Editing a nanobody against a Marmotini SKINT9-like protein

The target is selection and upkeep of intraepithelial T-cells protein 9-like, from Marmotini, possibly a single domain of it. The binder is a 118-residue nanobody. Every structure and binding outcome here comes from computation, not experiment.

Target sequence: MEILTSAIGTDIQISVQVSDTEGLLVECDSGGWFPQAEMTWRDSSGNTIPHSSKYYSQDGTGLLHLKMSVLLKNSTHGPVTCCFYNPATGQEKRAGIVIS

Starting design: QVQLVESGGGLVQAGGSLRLSCVVSGSSFSKDGLGWYRQAPGKQRELVAAINGNGLTAYVDSVKGRFTISKDNAKKTVYLQMNSLKPEDTADYFCNLKSYGRGSYNVWGQGTQVTVSS

Backbone model:
């Protein structure tokens, strides 16, 4: 029996959809996670921002690829951070983007 | 169909500047926006900056204050002005149009190489 204990995810990749005139739909993704990480968007004050979507997929080795999106508008102030956190190991990956 | 062509890359010393251009064809453009991405050897492609159809801009931390994205609707061109360049900015730079919502699409240019020497 093969036992998966934990795995540190890859660096977060940020992408945007830029055809929408009302804002920027920002997506972050990271692969190689085990177990499932907590996924949050946070504002500059550290408060959680509601996501637009979350998605999980599992590869053939049982590792997880995580995706999460948020819609940022001109009312968004300061940096916004994508955070994937594994509470079992304390490992965290972060990537930030700022509307200007 | 939409096509994107990057230009303006080259070799520059640290502290120098370059201006990249992304010319868009096959689109009405005036309400379109683009993202600039880069990929260094052995690394994953990463977002650098984005601009939407209304001129709302966003930057990743590593380039904020040094890079400026802008749009010229008459020329159907999005620019990336890169100032205070560092060796870690060395990469292939790509523009990308990725639409929000129904009927979404994802179009990449062929890239333009930027090399920053110390």
């Amino acid at each position: 029996m093969e036992i998966l204990t934990s795995a540190i995810g890859t660096d977060i990749q940020i992408s945007v959809q830029v055809s929408d005139t009302e804002g920027l739909l920002v997506e972050c993704d990271s692969g190689g996670w085990f177990p499932q990480a907590e996924m949050t968007w946070r504002d500059s004050s550290g408060n959680t921002i509601p996501h637009s979507s979350k998605y999980y997929s599992q590869d053939g080795t049982g590792l997880l690829h995580l995706k999460m999106s948020v819609l940022l508008k001109n009312s968004t102030h300061g940096p916004v951070t994508c955070c994937f956190y594994n509470p079992a190991t304390g490992q965290e990956k972060r990537a930030g983007i700022v509307i200007s | 169909q939409v096509q994107l062509v990057e230009s303006g890359g080259g070799l520059v010393q640290a502290g120098g500047s370059l201006r990249l251009s992304c010319v868009v064809s096959g689109s009405s453009f005036s309400k379109d926006g683009l993202g600039w991405y880069r990929q260094a050897p052995g690394k994953q492609r990463e977002l650098v900056a984005a601009i939407n159809g209304n001129g709302l801009t966003a930057y990743v931390d590593s380039v904020k204050g040094r890079f400026t994205i802008s749009k010229d609707n008459a020329k159907k061109t999005v620019y990336l002005q890169m100032n205070s360049l560092k060796p870690e900015d060395t990469a292939d730079y790509f523009c990308n149009l990725k639409s929000y919502g129904r009927g979404s699409y994802n179009v990449w240019g062929q890239g333009t190489q930027v090399t920053v020497s110390s």

Numbering runs sequentially along each chain, without an antibody scheme. The binder's framework residues Y37 and L47 and CDR2 residue A50 cover the target strand at I14 to V16. Further along CDR2, N52 and L56 meet target G23 and L24, while T57 and Y59 pair backbones with target S100 and V98. In CDR3, K98 and Y100 lie against target Q17. Each step edits the parent sequence, the best design so far, and is compared with it.

1. Once D32L, N52K and A58K are introduced, the binder is predicted to become much weaker. No reliable pose emerges. In the parent, N52 hydrogen-bonds to the target's G23 backbone and A58 rests against target I97 and I99, so lysine may be hard to bury at either site. The edits are dropped.

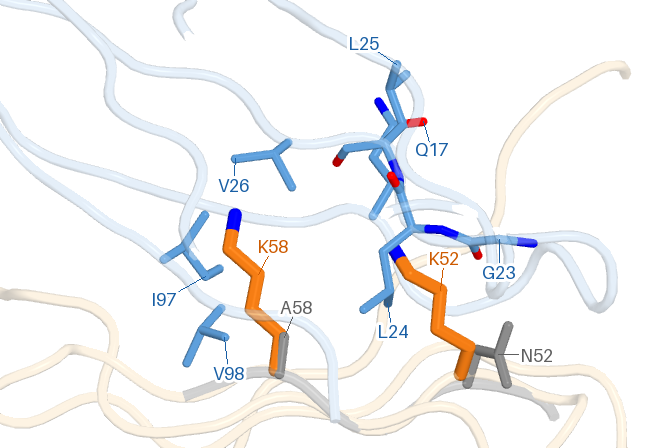
N52K and A58K laid onto the parent's pose near target G23, L24 and I97, with old side chains gray, new ones orange and target residues blue. Here and below, any dashes link polar atoms that lie close in one sampled model; a bond that most other predictions lack is treated as absent in the text.

2. Here's what D32T, L56Q and Y59S do: they leave predicted affinity about unchanged. Q56 keeps leucine's contacts with target L24, N74 and I99 and hydrogen-bonds to the K73 and T76 backbones. S59 retains the backbone bond to target V98, which needs no aromatic ring. The parent stays.

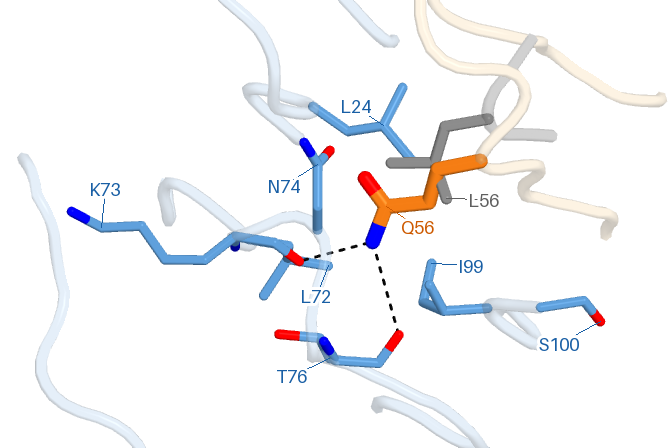
L56Q beside target L24, K73, N74, T76 and I99.

3. Once G35A, G53H and A58F are in the sequence, predicted affinity is far lower. F58 reaches target L24, L72 and I99, and H53 bonds to the T21 backbone, but binder L56 loses target L24 and I99. The ring may crowd its neighbor, so none of this is kept.

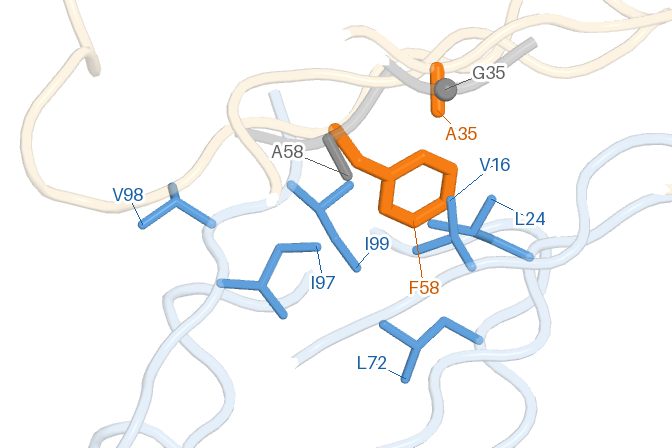
A58F and G35A with target V16, L24, L72 and I99.

4. With G33Q, L56R and S99I introduced, the model gives a much weaker binder. Q33 gains a backbone hydrogen bond to target V16, and R56 bonds to K73 and T76. However, the binder loses both the N52 bond to target G23 and its hold on I99 from positions 56 and 58, perhaps outweighing those gains. The parent stands.

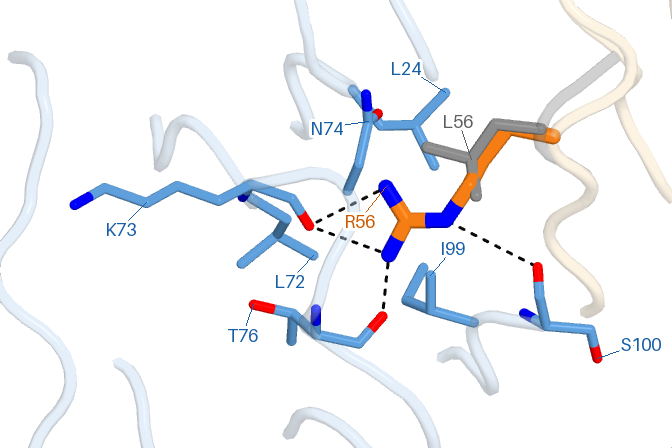
L56R near target L24, K73, N74 and T76.

5. Here's what G33R, I51F and A58P do: they sharply lower predicted affinity. The complex has no dependable pose. Proline lacks a backbone NH and could distort the binder strand that pairs with target V98 and S100, though the other edits may contribute. All are discarded.

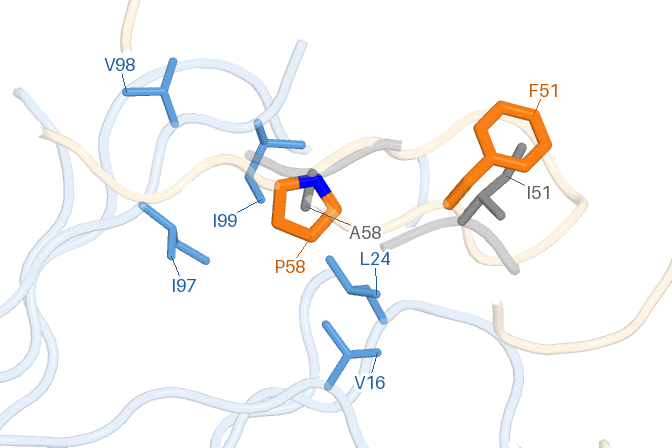
A58P and I51F with target V16, L24 and I97 to I99.

6. Once G33R, G53H and S99Q are in place, expected affinity is lower. R33 hydrogen-bonds to the target backbone at S19 and T21, while H53 and Q99 only graze the surface. Binder Y100 loses target Q17 and L25, and A58 loses I99. The new bonds apparently do not compensate, and the parent remains.

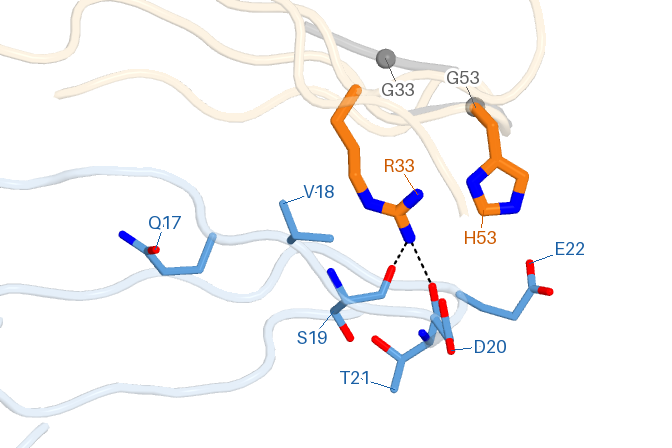
G33R and G53H beside the target loop from Q17 to E22.

7. Introducing D32Y, A50R and K98M makes the binder much weaker in the prediction. No trustworthy pose is found. A50 sits against target V16, a nonpolar spot that probably suits a long, charged arginine poorly. The edits are set aside.

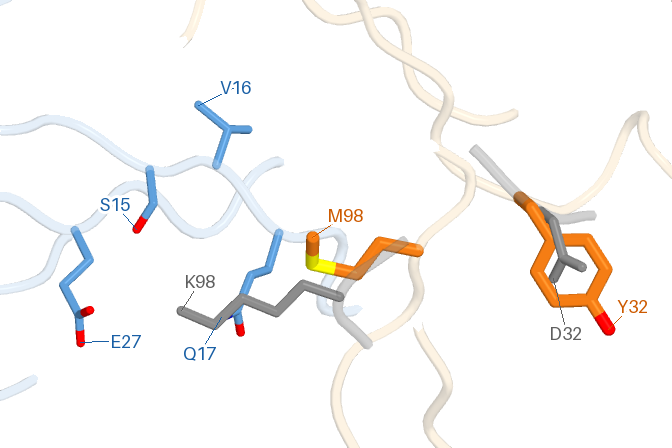
K98M and D32Y near target S15, V16 and Q17.

8. Here's what L56F, K98E and S99D do: they lower computed affinity. F56 keeps target G23 and N74 but gives up L24, K73 and I99. E98 loses lysine's contact with target Q17 and its backbone bond to V18. The new acids may also be unwelcome near target D20 and E22. Nothing carries forward.

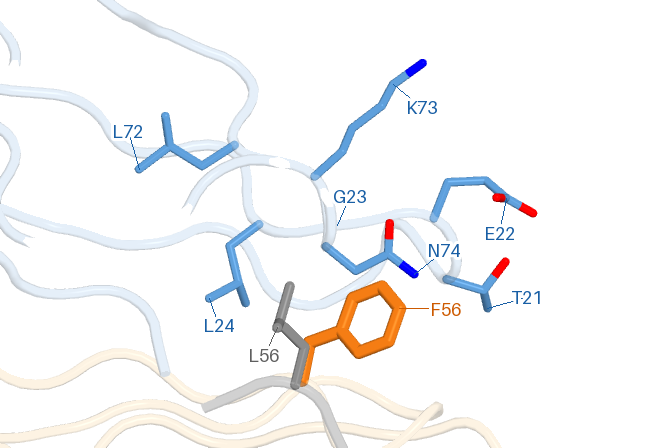
L56F with target G23, L24, K73 and N74.

9. Once K31Q, A50M and K98Y are in the sequence, predicted affinity is far lower. Again the pose is unresolved. Methionine is uncharged, so this second result at binder position 50 suggests that size matters, although both variants also alter K98. The parent is retained.

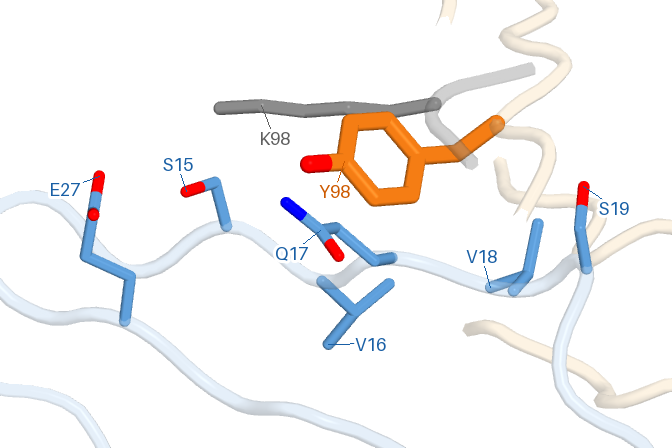
K98Y laid onto the parent's pose beside target S15 to S19.

10. With N54S, Y59T and Y100N introduced, the binder is predicted to be neither tighter nor weaker. S54 contacts target T21 and hydrogen-bonds to N74, and T59 preserves the backbone bond to V98. N100 gives up tyrosine's hold on target Q17 and L25, so that hold is either dispensable or offset. The parent stays.

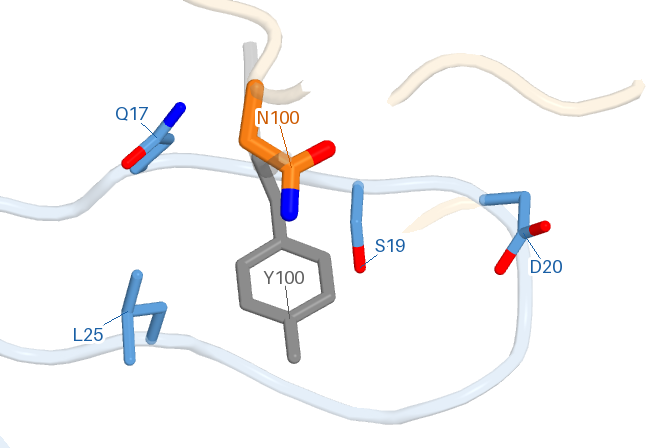
Y100N near target Q17, S19 and L25.

11. Here's what A50L, I51L and N96P do: they cut modelled affinity steeply. No convincing pose forms. This time A50 grows with K98 intact, which supports the idea of little room against target V16, though proline could separately disturb the base of CDR3. The edits are rejected.

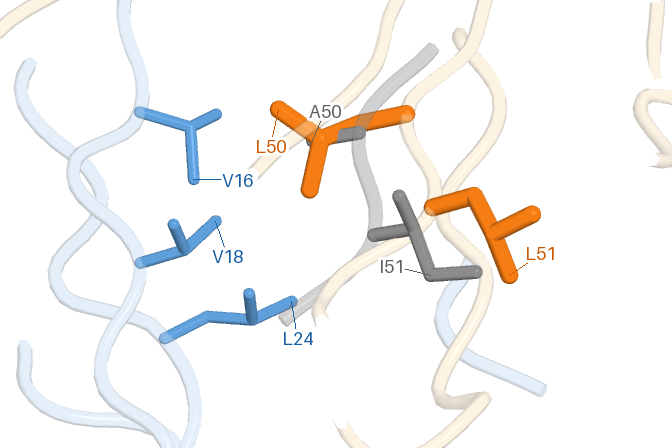
A50L and I51L with target V16, V18 and L24.

12. Once G33R, N54Y and K98R are present, predicted affinity is lower. R33 leans on target V18 and Y54 on E22. R98 contacts Q17 and V18 and bonds to the V16 backbone, while binder Y100 loses target Q17 and L25. The contacts do not clearly explain the drop, and the parent remains.

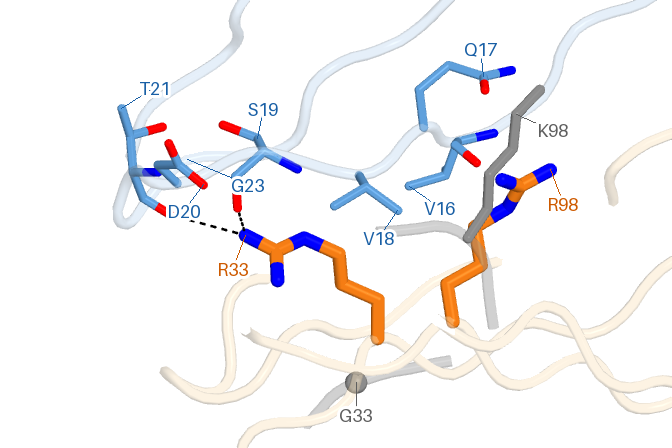
K98R and G33R along target V16 to T21.

13. Once G33Q, L97N and S99G are introduced, the binder is predicted to become tighter. Where glycine only brushed target V18, Q33 lies against V16 and L24 and hydrogen-bonds to the Q17 backbone. N97 and G99 make no lasting contact, and Y100 loses target Q17 and L25, but framework L47 gains a backbone bond to I14. G33Q also appeared in step 4, so its companions evidently matter; a more flexible CDR3 may let the binder settle. This becomes the parent sequence.

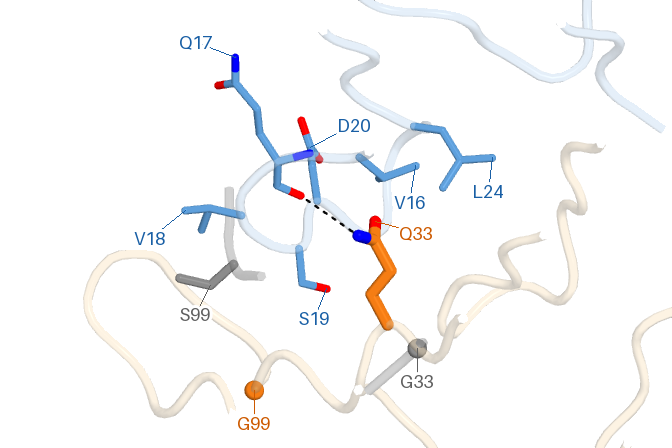
G33Q and S99G near target V16, Q17, V18 and L24.

14. Here's what D32F, L56F and Y59I do: they lower predicted affinity. F32 finds no steady partner, and I59 keeps the backbone bond to target V98. F56 loses target I99, as in step 8, and binder L47 loses V16 and its backbone bond to I14. A rigid ring may fit position 56 poorly. The step 13 parent stands.

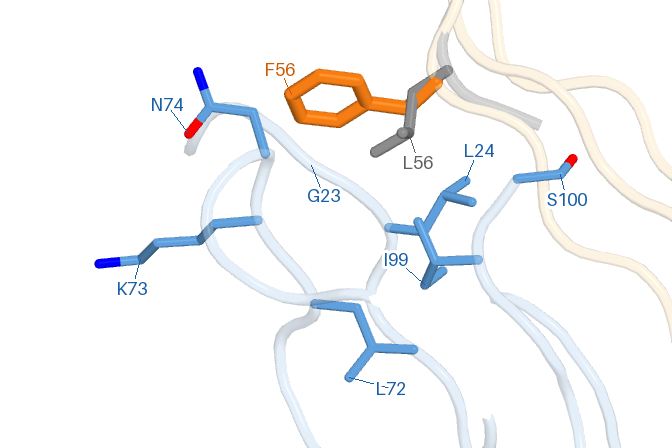
L56F beside target G23, L24, K73, N74 and I99.

15. Once N52W, L56N and G99A are in the sequence, expected affinity is far lower. The model cannot place the binder reliably. Tryptophan removes the asparagine that bonds to target G23, and the shorter, polar N56 may cover L24 less well. The edits are dropped.

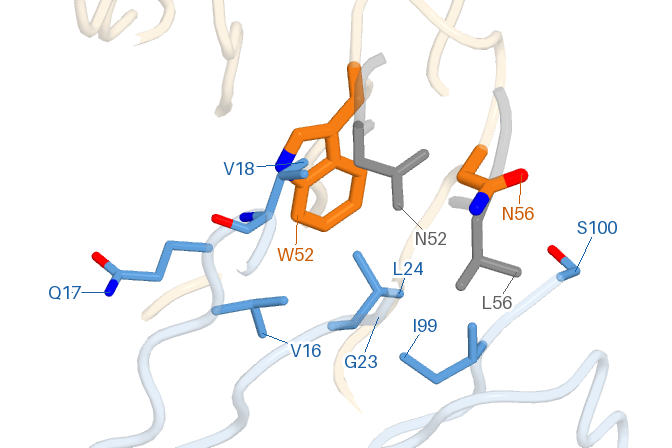
L56N and N52W with target G23, L24 and I99.

16. With A58I, K98F and G101A introduced, the model gives a tighter binder. I58 spans target L24, I97 and I99, where the parent's alanine reached only I97, although L56 lets go of I99. F98 extends lysine's V18 contact to target V16 and Q17, and A101 skims V18 to D20. Binder Q33 shifts to target V18 and the S19 backbone. Fuller nonpolar coverage plausibly explains the gain, though no edit is isolated. All three are kept.

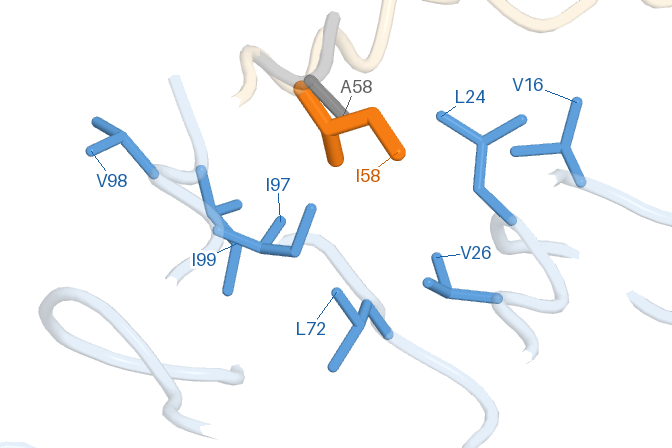
A58I among target L24, L72, I97 and I99.

The best design is that of step 16, which carries G33Q, A58I, L97N, K98F, S99G and G101A. It is predicted to bind far better than the start, with a confidently modelled interface.

Final design: QVQLVESGGGLVQAGGSLRLSCVVSGSSFSKDQLGWYRQAPGKQRELVAAINGNGLTIYVDSVKGRFTISKDNAKKTVYLQMNSLKPEDTADYFCNNFGYARGSYNVWGQGTQVTVSS

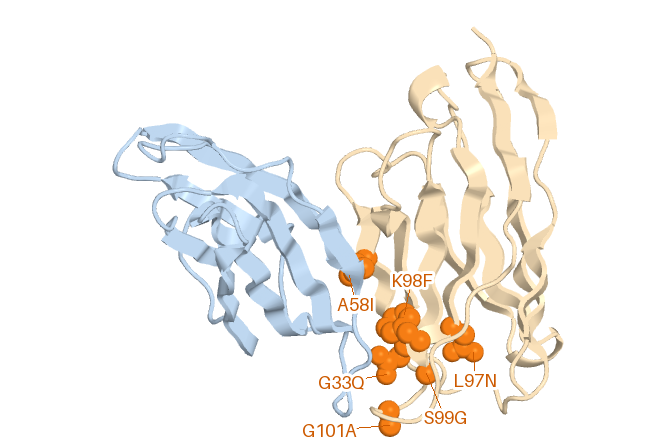
The final complex, with the target pale blue, the binder pale orange and side chains that differ from the start as orange spheres.

The predictions favor a binder that covers the target's nonpolar V16, V18, L24, I97 and I99 while hydrogen-bonding to exposed backbone. Binder Y37 and L47 hold target I14 to V16, and T57, Y59 and D61 pair backbones with target S100, V98 and G96. Position 59 appears to tolerate small polar side chains.

Between those strands, the favored binder residues are a small alanine at 50, a hydrogen-bonding asparagine at 52, leucine or perhaps glutamine at 56, and a medium-sized, nonpolar isoleucine at 58. Toward target V16 to D20, the predictions favor neutral glutamine at 33 and phenylalanine at 98 beside glycine at 99, with R102 reaching D20.

The modelled results argue against larger residues at 50 or 52, arginine at 33, phenylalanine at 56, and lysine, proline or phenylalanine at 58. Because edits always came in groups, each of these preferences is an inference.